# Editing a minibinder against the head-to-tail stopper

Our starting design is a 73-residue helical minibinder that rests its third and fourth helices against its target, the head-to-tail stopper. Every structure and outcome here is a prediction, with no experimental measurement behind it.

Target: MKRSWLTPVERLREGPPEIDRDGDPIAGSGVITKDPLPDALFAPGGSQILVAPGVAAVVDEPTLYWRGSEVIDVVATDKVRVAGRVWTPEGNPARWPQGVVLKLKAQEAKNRG

Starting binder: SELEVIKKAKELLKEAKEKGSKKILDAMISFLKSNGIFDEDDEGYAEFLFEVGGYEDLEYFLDKMQADIEASQ

A model of the two together, with the target as the first chain:
Amino acid sequence: MKRSWLTPVERLREGPPEIDRDGDPIAGSGVITKDPLPDALFAPGGSQILVAPGVAAVVDEPTLYWRGSEVIDVVATDKVRVAGRVWTPEGNPARWPQGVVLKLKAQEAKNRG
Amino acid sequence: SELEVIKKAKELLKEAKEKGSKKILDAMISFLKSNGIFDEDDEGYAEFLFEVGGYEDLEYFLDKMQADIEASQ
Repeated sequence: MKRSWLTPVERLREGPPEIDRDGDPIAGSGVITKDPLPDALFAPGGSQILVAPGVAAVVDEPTLYWRGSEVIDVVATDKVRVAGRVWTPEGNPARWPQGVVLKLKAQEAKNRG
Repeated sequence: SELEVIKKAKELLKEAKEKGSKKILDAMISFLKSNGIFDEDDEGYAEFLFEVGGYEDLEYFLDKMQADIEASQ
């Protein structure tokens, strides 16, 4: 790494799905491309451990910060790998004069229940 | 004594947070710049971190800088 406080960031983007013989997209058939984004400050945010009888919850809502005027090619439908985990963007990146911010949330399991 | 400088900066940041004082925050950033820890880009970046993520994200940034200084000793 160029600076020890910066962390490598990888964009995970699903390409267009394959189409079946009926003209319908095949779910999950899009090729996942993995491309580096510029290294960023990965701020883990506040983690909470809520301890109640039989329940513990940890809230991870980290933020990525990029410096300068560089365009960061990531959108809310991508996934992002950083710090050994895959995260879901909470929205599109926000441009500020000093840099770009992307808020993240933990990947949520669709079948919790 | 980069380590002493960053530790003092973290104390100033904690005081700024406790008092809600932008003046102490600005003094902390100036202190880091005058001691060679921050350059011009770092100064702007610190303000950016504060405006987006508040004291907590700026504190984390200083924690990472301290760790980098400790690793280089």

On binder helix 3, Tyr45, Phe48, Leu49 and Val52 cover a patch of target strands bearing Leu41, Tyr65, Trp96 and Val101, while Asp42 pairs with target Arg3 and Arg67. Helix 4 reaches from target Tyr65 to Trp5. We compare each variant with the baseline, the best design so far.

## 1. Tyr45Met + Lys64Phe + Met65Val

Binder Tyr45 lies against target Leu41, Tyr65 and Arg67; Lys64 and Met65 touch target Trp5. Does binding survive Tyr45Met + Lys64Phe + Met65Val intact?

Yes, predicted binding is about the same, and the baseline stays. Met45 loses target Tyr65 and Val65 leaves target Trp5, which Phe64 still covers. A new hydrogen bond from binder Glu51 to target Gln98 may compensate.

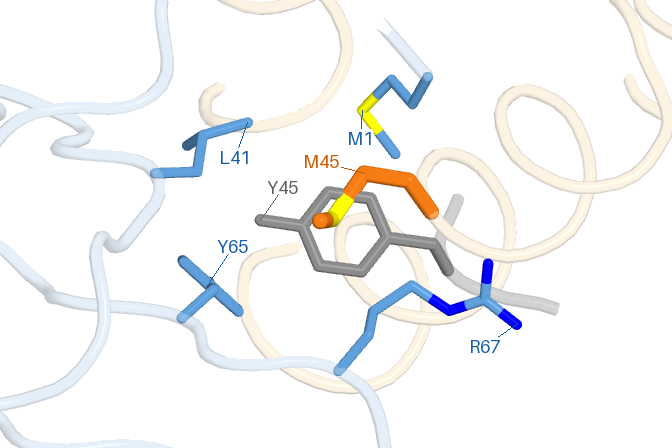
Tyr45Met, with the old side chain gray, the new one orange, and target Met1, Leu41, Tyr65 and Arg67 blue. In every panel, a dashed line is a polar contact in that particular model; only those that persist from model to model count as bonds in the text.

## 2. Tyr45Phe

What verdict would you give Tyr45Phe, which removes the hydroxyl from the ring touching target Leu41, Tyr65 and Arg67?

Favourable: predicted binding goes up, and we carry the edit forward. Phe45 keeps the same partners, so this largely nonpolar spot probably prefers a ring with no polar group to bury.

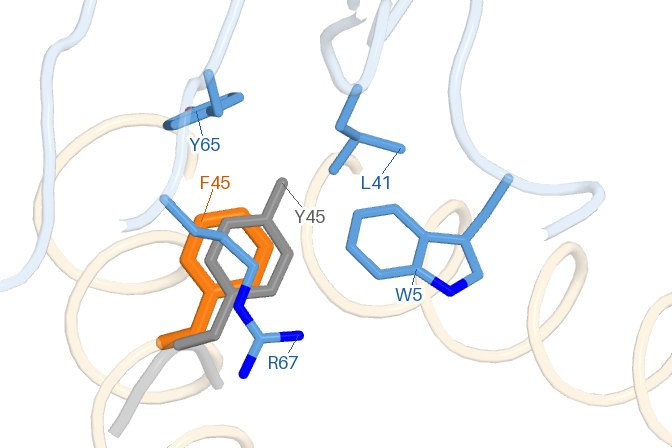
Tyr45Phe beside target Trp5, Leu41, Tyr65 and Arg67.

## 3. Phe45Ala + Phe48Trp + Glu51His

Phe45 covers target Leu41, Tyr65 and Arg67, Phe48 spans target Tyr65, Trp96 and their neighbours, and Glu51 touches that tryptophan too. What does Phe45Ala + Phe48Trp + Glu51His do to affinity?

It sharply reduces predicted affinity, leaving no reliable pose. Losing the ring at 45 could open a cavity, but these edits cannot be separated.

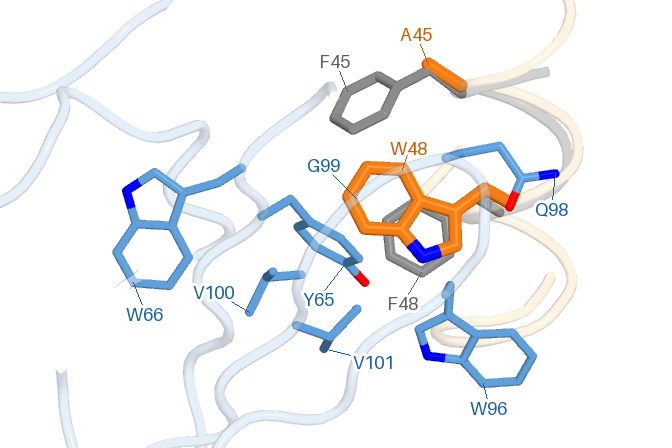
Phe48Trp and Phe45Ala near target Tyr65, Trp66 and Trp96.

## 4. Phe45Val

Phe45Val alone replaces the ring against target Leu41, Tyr65 and Arg67. Should this variant bind worse than the baseline?

Yes, it is predicted to be far worse, and the binder cannot be placed with confidence. Valine is probably too short to reach where phenylalanine, tyrosine and methionine can, and its branching suits helices poorly.

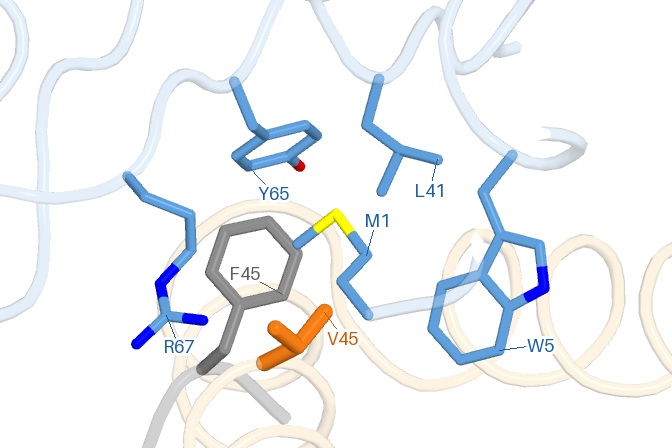
Phe45Val with target Leu41, Tyr65 and Arg67.

## 5. Phe48Ala + Asp57Met

Phe48 fills the area around target Trp96, while Asp57 touches target Ala43 and hydrogen-bonds to target Tyr65. Does Phe48Ala + Asp57Met bring stronger binding?

No, computed binding weakens greatly, with no dependable pose. The cause could be lost nonpolar bulk, the lost hydrogen bond, or both.

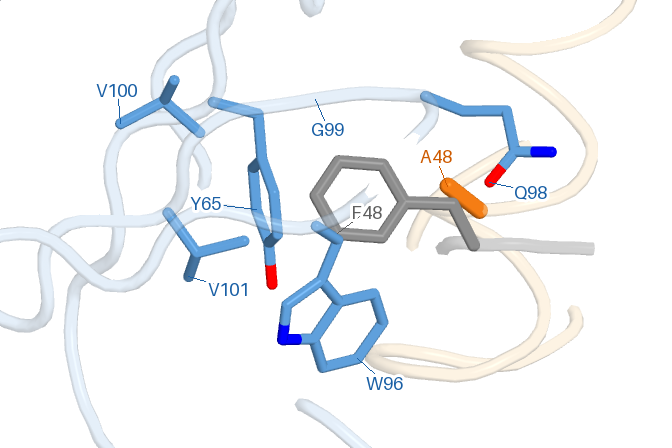
Phe48Ala with target Tyr65, Trp96 and Val101.

## 6. Phe48Met

Phe48 contacts target Tyr65, Trp96, Gln98, Gly99 and Val101. Is it correct to say that Phe48Met outperforms the baseline?

Correct, in the prediction, and it becomes the baseline. Met48 gives up target Tyr65 but keeps the rest. A flexible chain may fit beside target Trp96 more easily than a rigid ring.

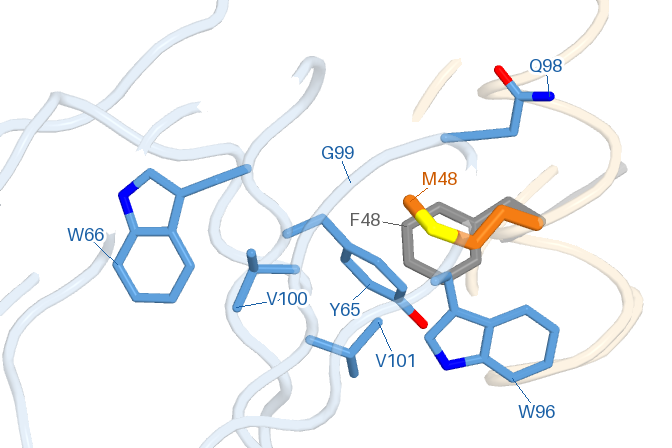
Phe48Met among target Tyr65, Trp96, Gln98 and Val101.

## 7. Val52Pro + Phe61Ile

Val52 meets target Tyr65, Trp96 and Val101; Phe61 meets target Trp5 and Leu41. Does binding survive Val52Pro + Phe61Ile?

No, modelled binding weakens severely, and the pose becomes uncertain. Proline lacks the backbone hydrogen that helices use and may distort helix 3, although Ile61 could also contribute.

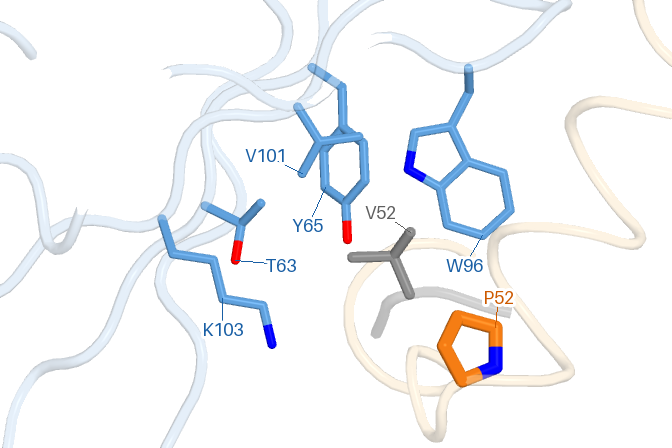
Val52Pro laid onto the earlier design's pose, near target Tyr65, Trp96 and Val101.

## 8. Lys10Met + Ala46Phe + Leu49Ile

Binder Lys10 and Ala46 have no lasting target contact, while Leu49 touches target Leu41 and Tyr65. What is your verdict on Lys10Met + Ala46Phe + Leu49Ile?

Favourable: predicted binding rises, and all three edits are kept. Phe46 reaches target Leu41, Ile49 retains only target Tyr65, and Met10 stays off the interface. Binder Glu2 and Asp39 gain salt bridges to target Lys2 and Arg67, respectively. Fuller coverage of the nonpolar patch may help, but no single edit can claim the gain.

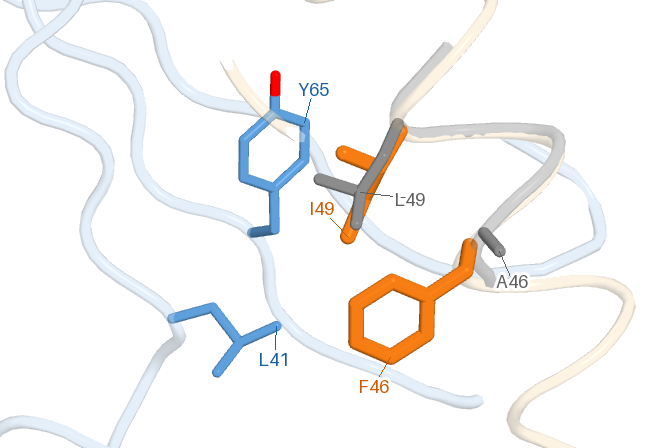
Leu49Ile and Ala46Phe against target Leu41 and Tyr65.

## 9. Phe61Trp

Phe61 now nestles among target Leu41, Phe42, Ala43 and Tyr65. What does Phe61Trp do to affinity?

It greatly reduces computed affinity. Trp61 lies against target Trp5 and Leu41, and binder Asp39 loses its salt bridge. The larger ring apparently cannot occupy phenylalanine's seat.

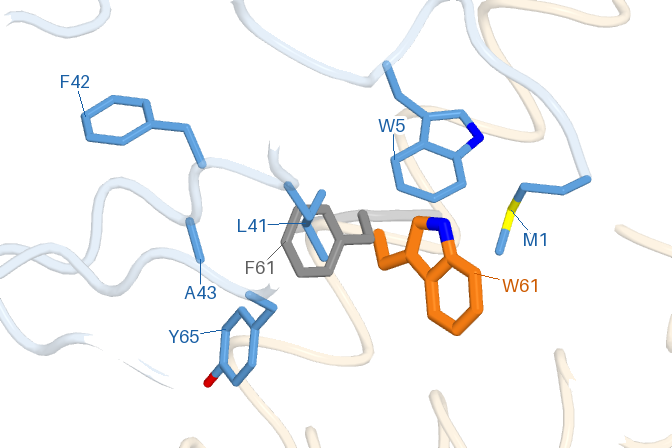
Phe61Trp with target Trp5, Leu41, Phe42, Ala43 and Tyr65.

## 10. Ile37Val + Tyr60Trp + Phe61Asp

Ile37 touches target Trp5, Tyr60 covers target Ala43 and Pro44, and Phe61 holds its seat by target Leu41. Should Ile37Val + Tyr60Trp + Phe61Asp bind worse?

Yes, much worse by prediction. Trp60 extends to target Leu41 and Phe42, but Val37 loses contact and Asp61 only grazes the target. Putting a charge in a nonpolar seat is a plausible cause, though not isolated here.

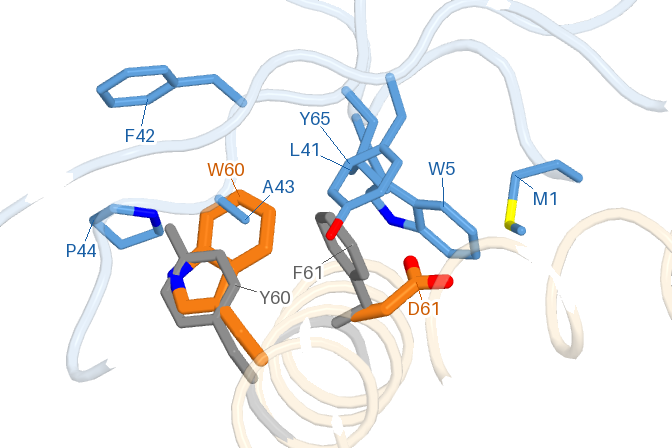
Tyr60Trp and Phe61Asp near target Leu41, Phe42, Ala43 and Pro44.

## 11. Lys22Leu + Glu56Lys

Neither Lys22 nor Glu56 of the binder touches the target consistently. Does Lys22Leu + Glu56Lys strengthen binding?

Yes, stronger binding is predicted, and both edits join the baseline. Lys56 reaches target Gly46 in a loop, while Leu22 remains off the interface. The added contact or the charge reversal may help, as might an effect of leucine on the fold.

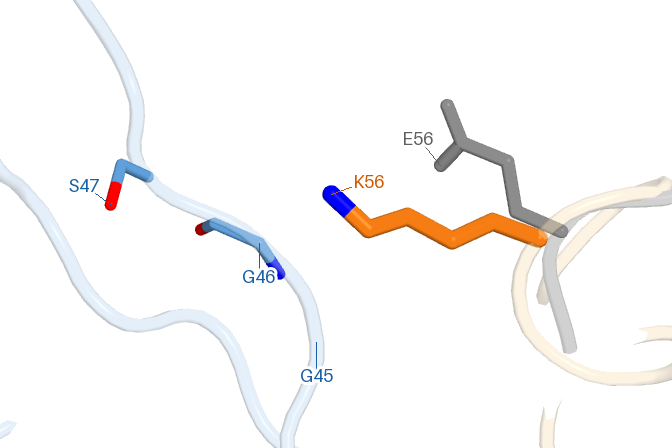
Glu56Lys beside target Gly45, Gly46 and Ser47.

## 12. Met48Leu + Phe61His

Met48 sits by target Trp96 and Val101, and Phe61 by target Leu41, Phe42, Ala43 and Tyr65. Is it correct that Met48Leu + Phe61His outperforms the baseline?

Incorrect; it is predicted to fall far short. Leu48 keeps methionine's partners, whereas His61 touches only target Trp5 and Leu41. That casts suspicion on the more polar histidine without clearing leucine.

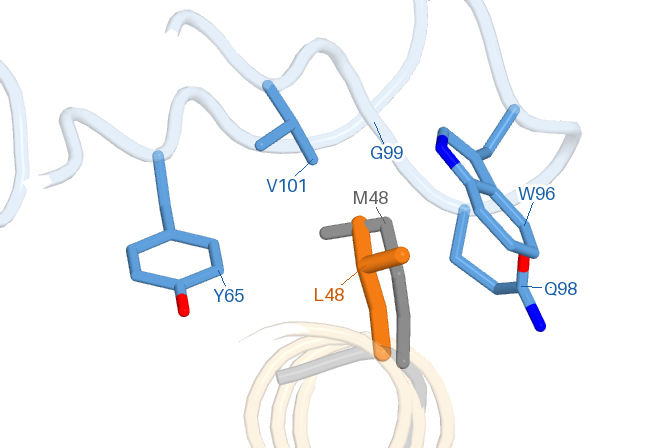
Met48Leu with target Trp96, Gln98, Gly99 and Val101.

## 13. Gly53Leu + Lys56Ser + Phe61Leu

Gly53 brushes target Tyr65, Lys56 touches target Gly46, and Phe61 sits by target Leu41. Does binding survive Gly53Leu + Lys56Ser + Phe61Leu intact?

No, predicted binding weakens. The binder shifts: Leu53 meets target Tyr65, Ser56 only skims the loop, and Leu61 contacts target Trp5 and Leu41. Added bulk at 53 or the missing ring at 61 could drive the movement.

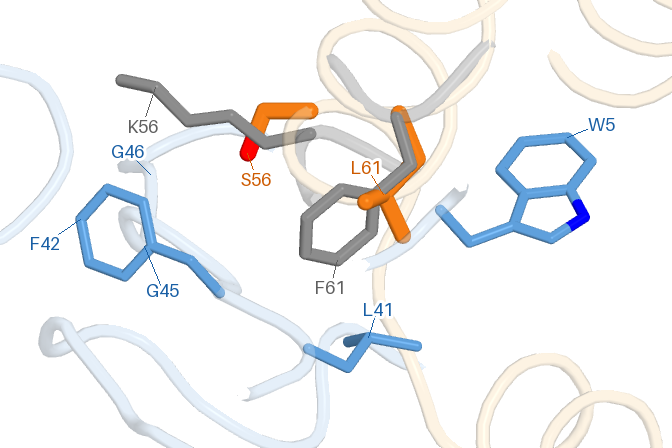
Phe61Leu and Lys56Ser, with the old binder laid onto the new pose, near target Trp5, Leu41 and Gly46.

## 14. Met48Ser + Glu51Lys

Met48 touches target Trp96, Gln98, Gly99 and Val101, sharing the tryptophan with binder Glu51. How would you judge Met48Ser + Glu51Lys?

Unfavourable: modelled binding drops steeply. Lys51 still reaches target Trp96, but Ser48 keeps only target Gln98. The small polar serine probably leaves nonpolar surface uncovered, though the charge reversal may matter too.

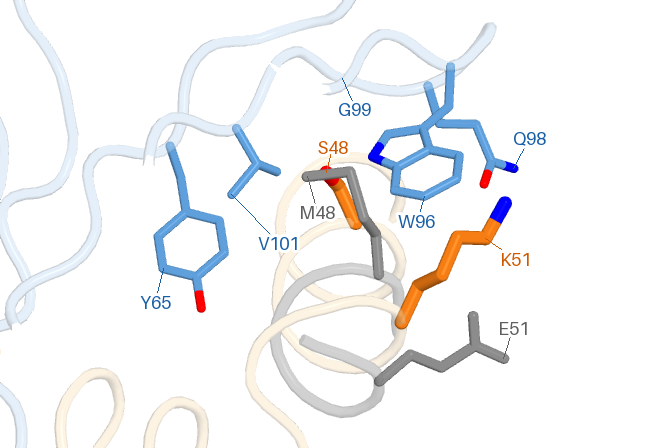
Met48Ser and Glu51Lys with target Trp96, Gln98 and Val101.

## 15. Ile49Phe

Ile49 rests on target Tyr65. What does Ile49Phe do to affinity?

It reduces predicted affinity by a wide margin. Phe49 adds target Leu41 and Ala43, but binder Tyr60 loses target Ala43 and binder Phe61 loses target Phe42. The ring seems to gain its contacts by crowding its neighbours.

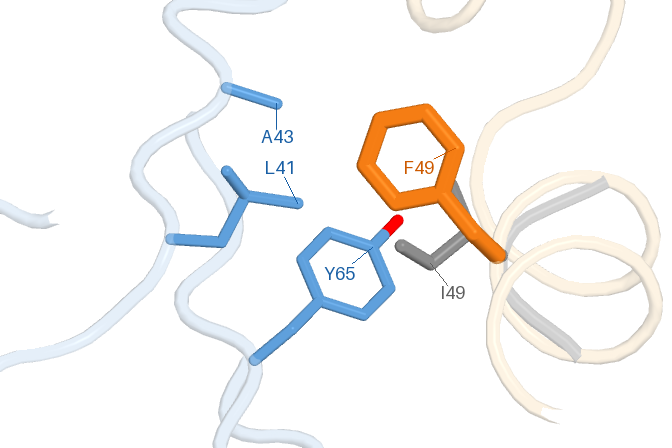
Ile49Phe against target Leu41, Ala43 and Tyr65.

## 16. Ile37Tyr + Glu51Asp + Met65Phe

Ile37 and Met65 touch target Trp5, and Glu51 touches target Trp96. Should Ile37Tyr + Glu51Asp + Met65Phe bind worse?

No, it is expected to bind about the same, so the baseline stands. Each position keeps its partner, with Tyr37 adding target Met1 and Lys2, and Phe65 adding target Leu41. Binder Phe38 and Lys64 stop resting on target Trp5, perhaps cancelling those gains.

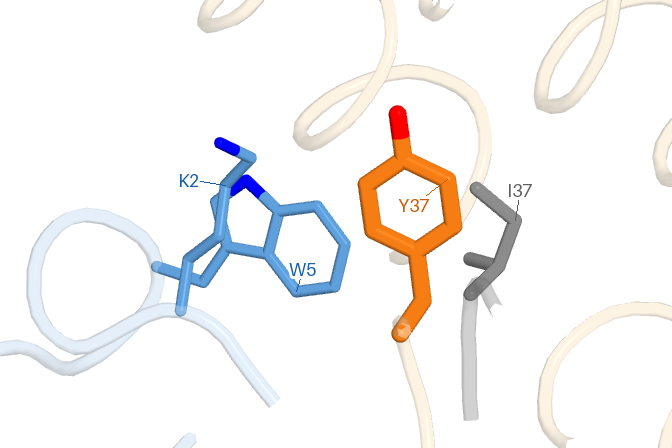
Ile37Tyr beside target Lys2 and Trp5.

## 17. Met48Phe

Met48 lies against target Trp96, Gln98, Gly99 and Val101. Does restoring the original ring with Met48Phe bring stronger binding?

No, predicted binding is far weaker. Phe48 gains target Tyr65 and Val100 but loses Val101, and binder Asp39 loses its bonds to target Met1 and Arg67. The rigid ring may disturb the seating of the whole helix.

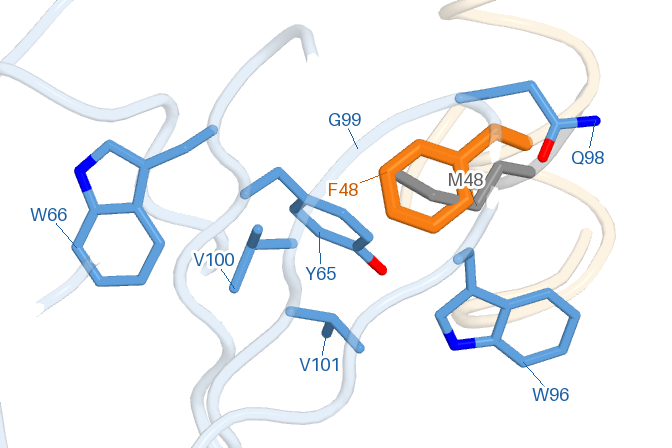
Met48Phe with target Tyr65, Trp96, Val100 and Val101.

## 18. Asp57Asn

Asp57 touches target Ala43 and hydrogen-bonds to target Tyr65. Is it correct to say that Asp57Asn outperforms the baseline?

Incorrect; predicted performance is on par, and aspartate stays. Asn57 loses the alanine contact but keeps the hydrogen bond, suggesting that the negative charge is dispensable.

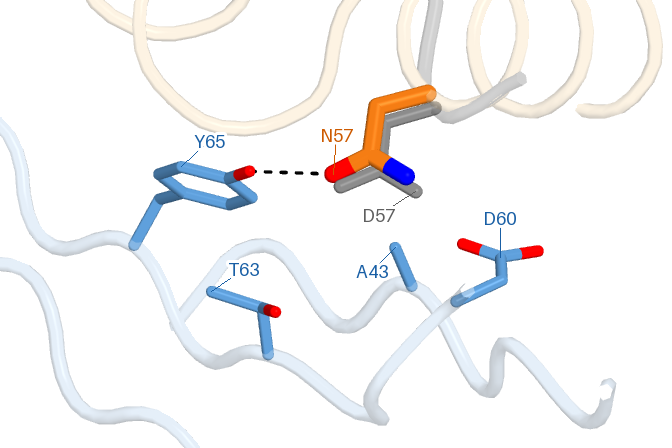
Asp57Asn near target Ala43, Asp60, Thr63 and Tyr65.

## What this target wants

The best design is variant 11, carrying Lys10Met + Lys22Leu + Tyr45Phe + Ala46Phe + Phe48Met + Leu49Ile + Glu56Lys. It is predicted to bind far better than the start, with a confidently modelled interface.

Final binder: SELEVIKKAMELLKEAKEKGSLKILDAMISFLKSNGIFDEDDEGFFEMIFEVGGYKDLEYFLDKMQADIEASQ

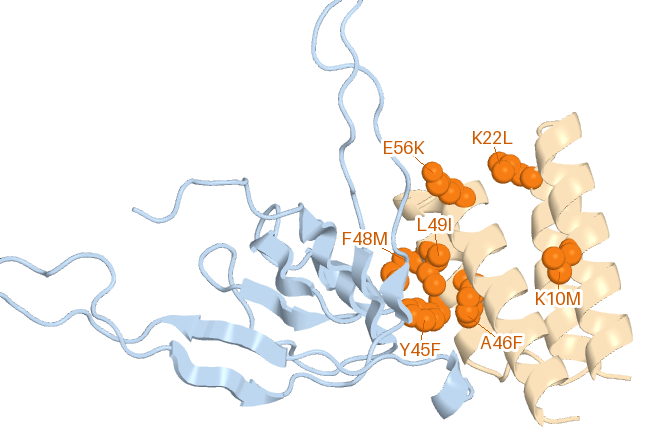
The final complex, with the target pale blue, the binder pale orange, and side chains that differ from the start as orange spheres.

The predictions favour closely fitted nonpolar side chains over target Leu41, Tyr65 and Trp96. On the binder, that means phenylalanine at 45 and 61, flexible methionine at 48, and modest aliphatic residues at 49 and 52. Phe46 and Lys56 belong to favoured combinations, though neither is tested alone.

Around this core, the favoured design offers Asp39 and Asp42 to target Arg67, and a hydrogen-bonding side chain at 57 to target Tyr65. Binder positions 37, 64 and 65, around target Trp5, appear more tolerant.

The predictions argue against a short side chain at 45, phenylalanine at 48 or 49, and tryptophan at 61. Less certainly, combined edits warn against small residues at 48, proline at 52, and polar or aliphatic replacements at 61. Extra bulk appears to pay only when its neighbours keep their places.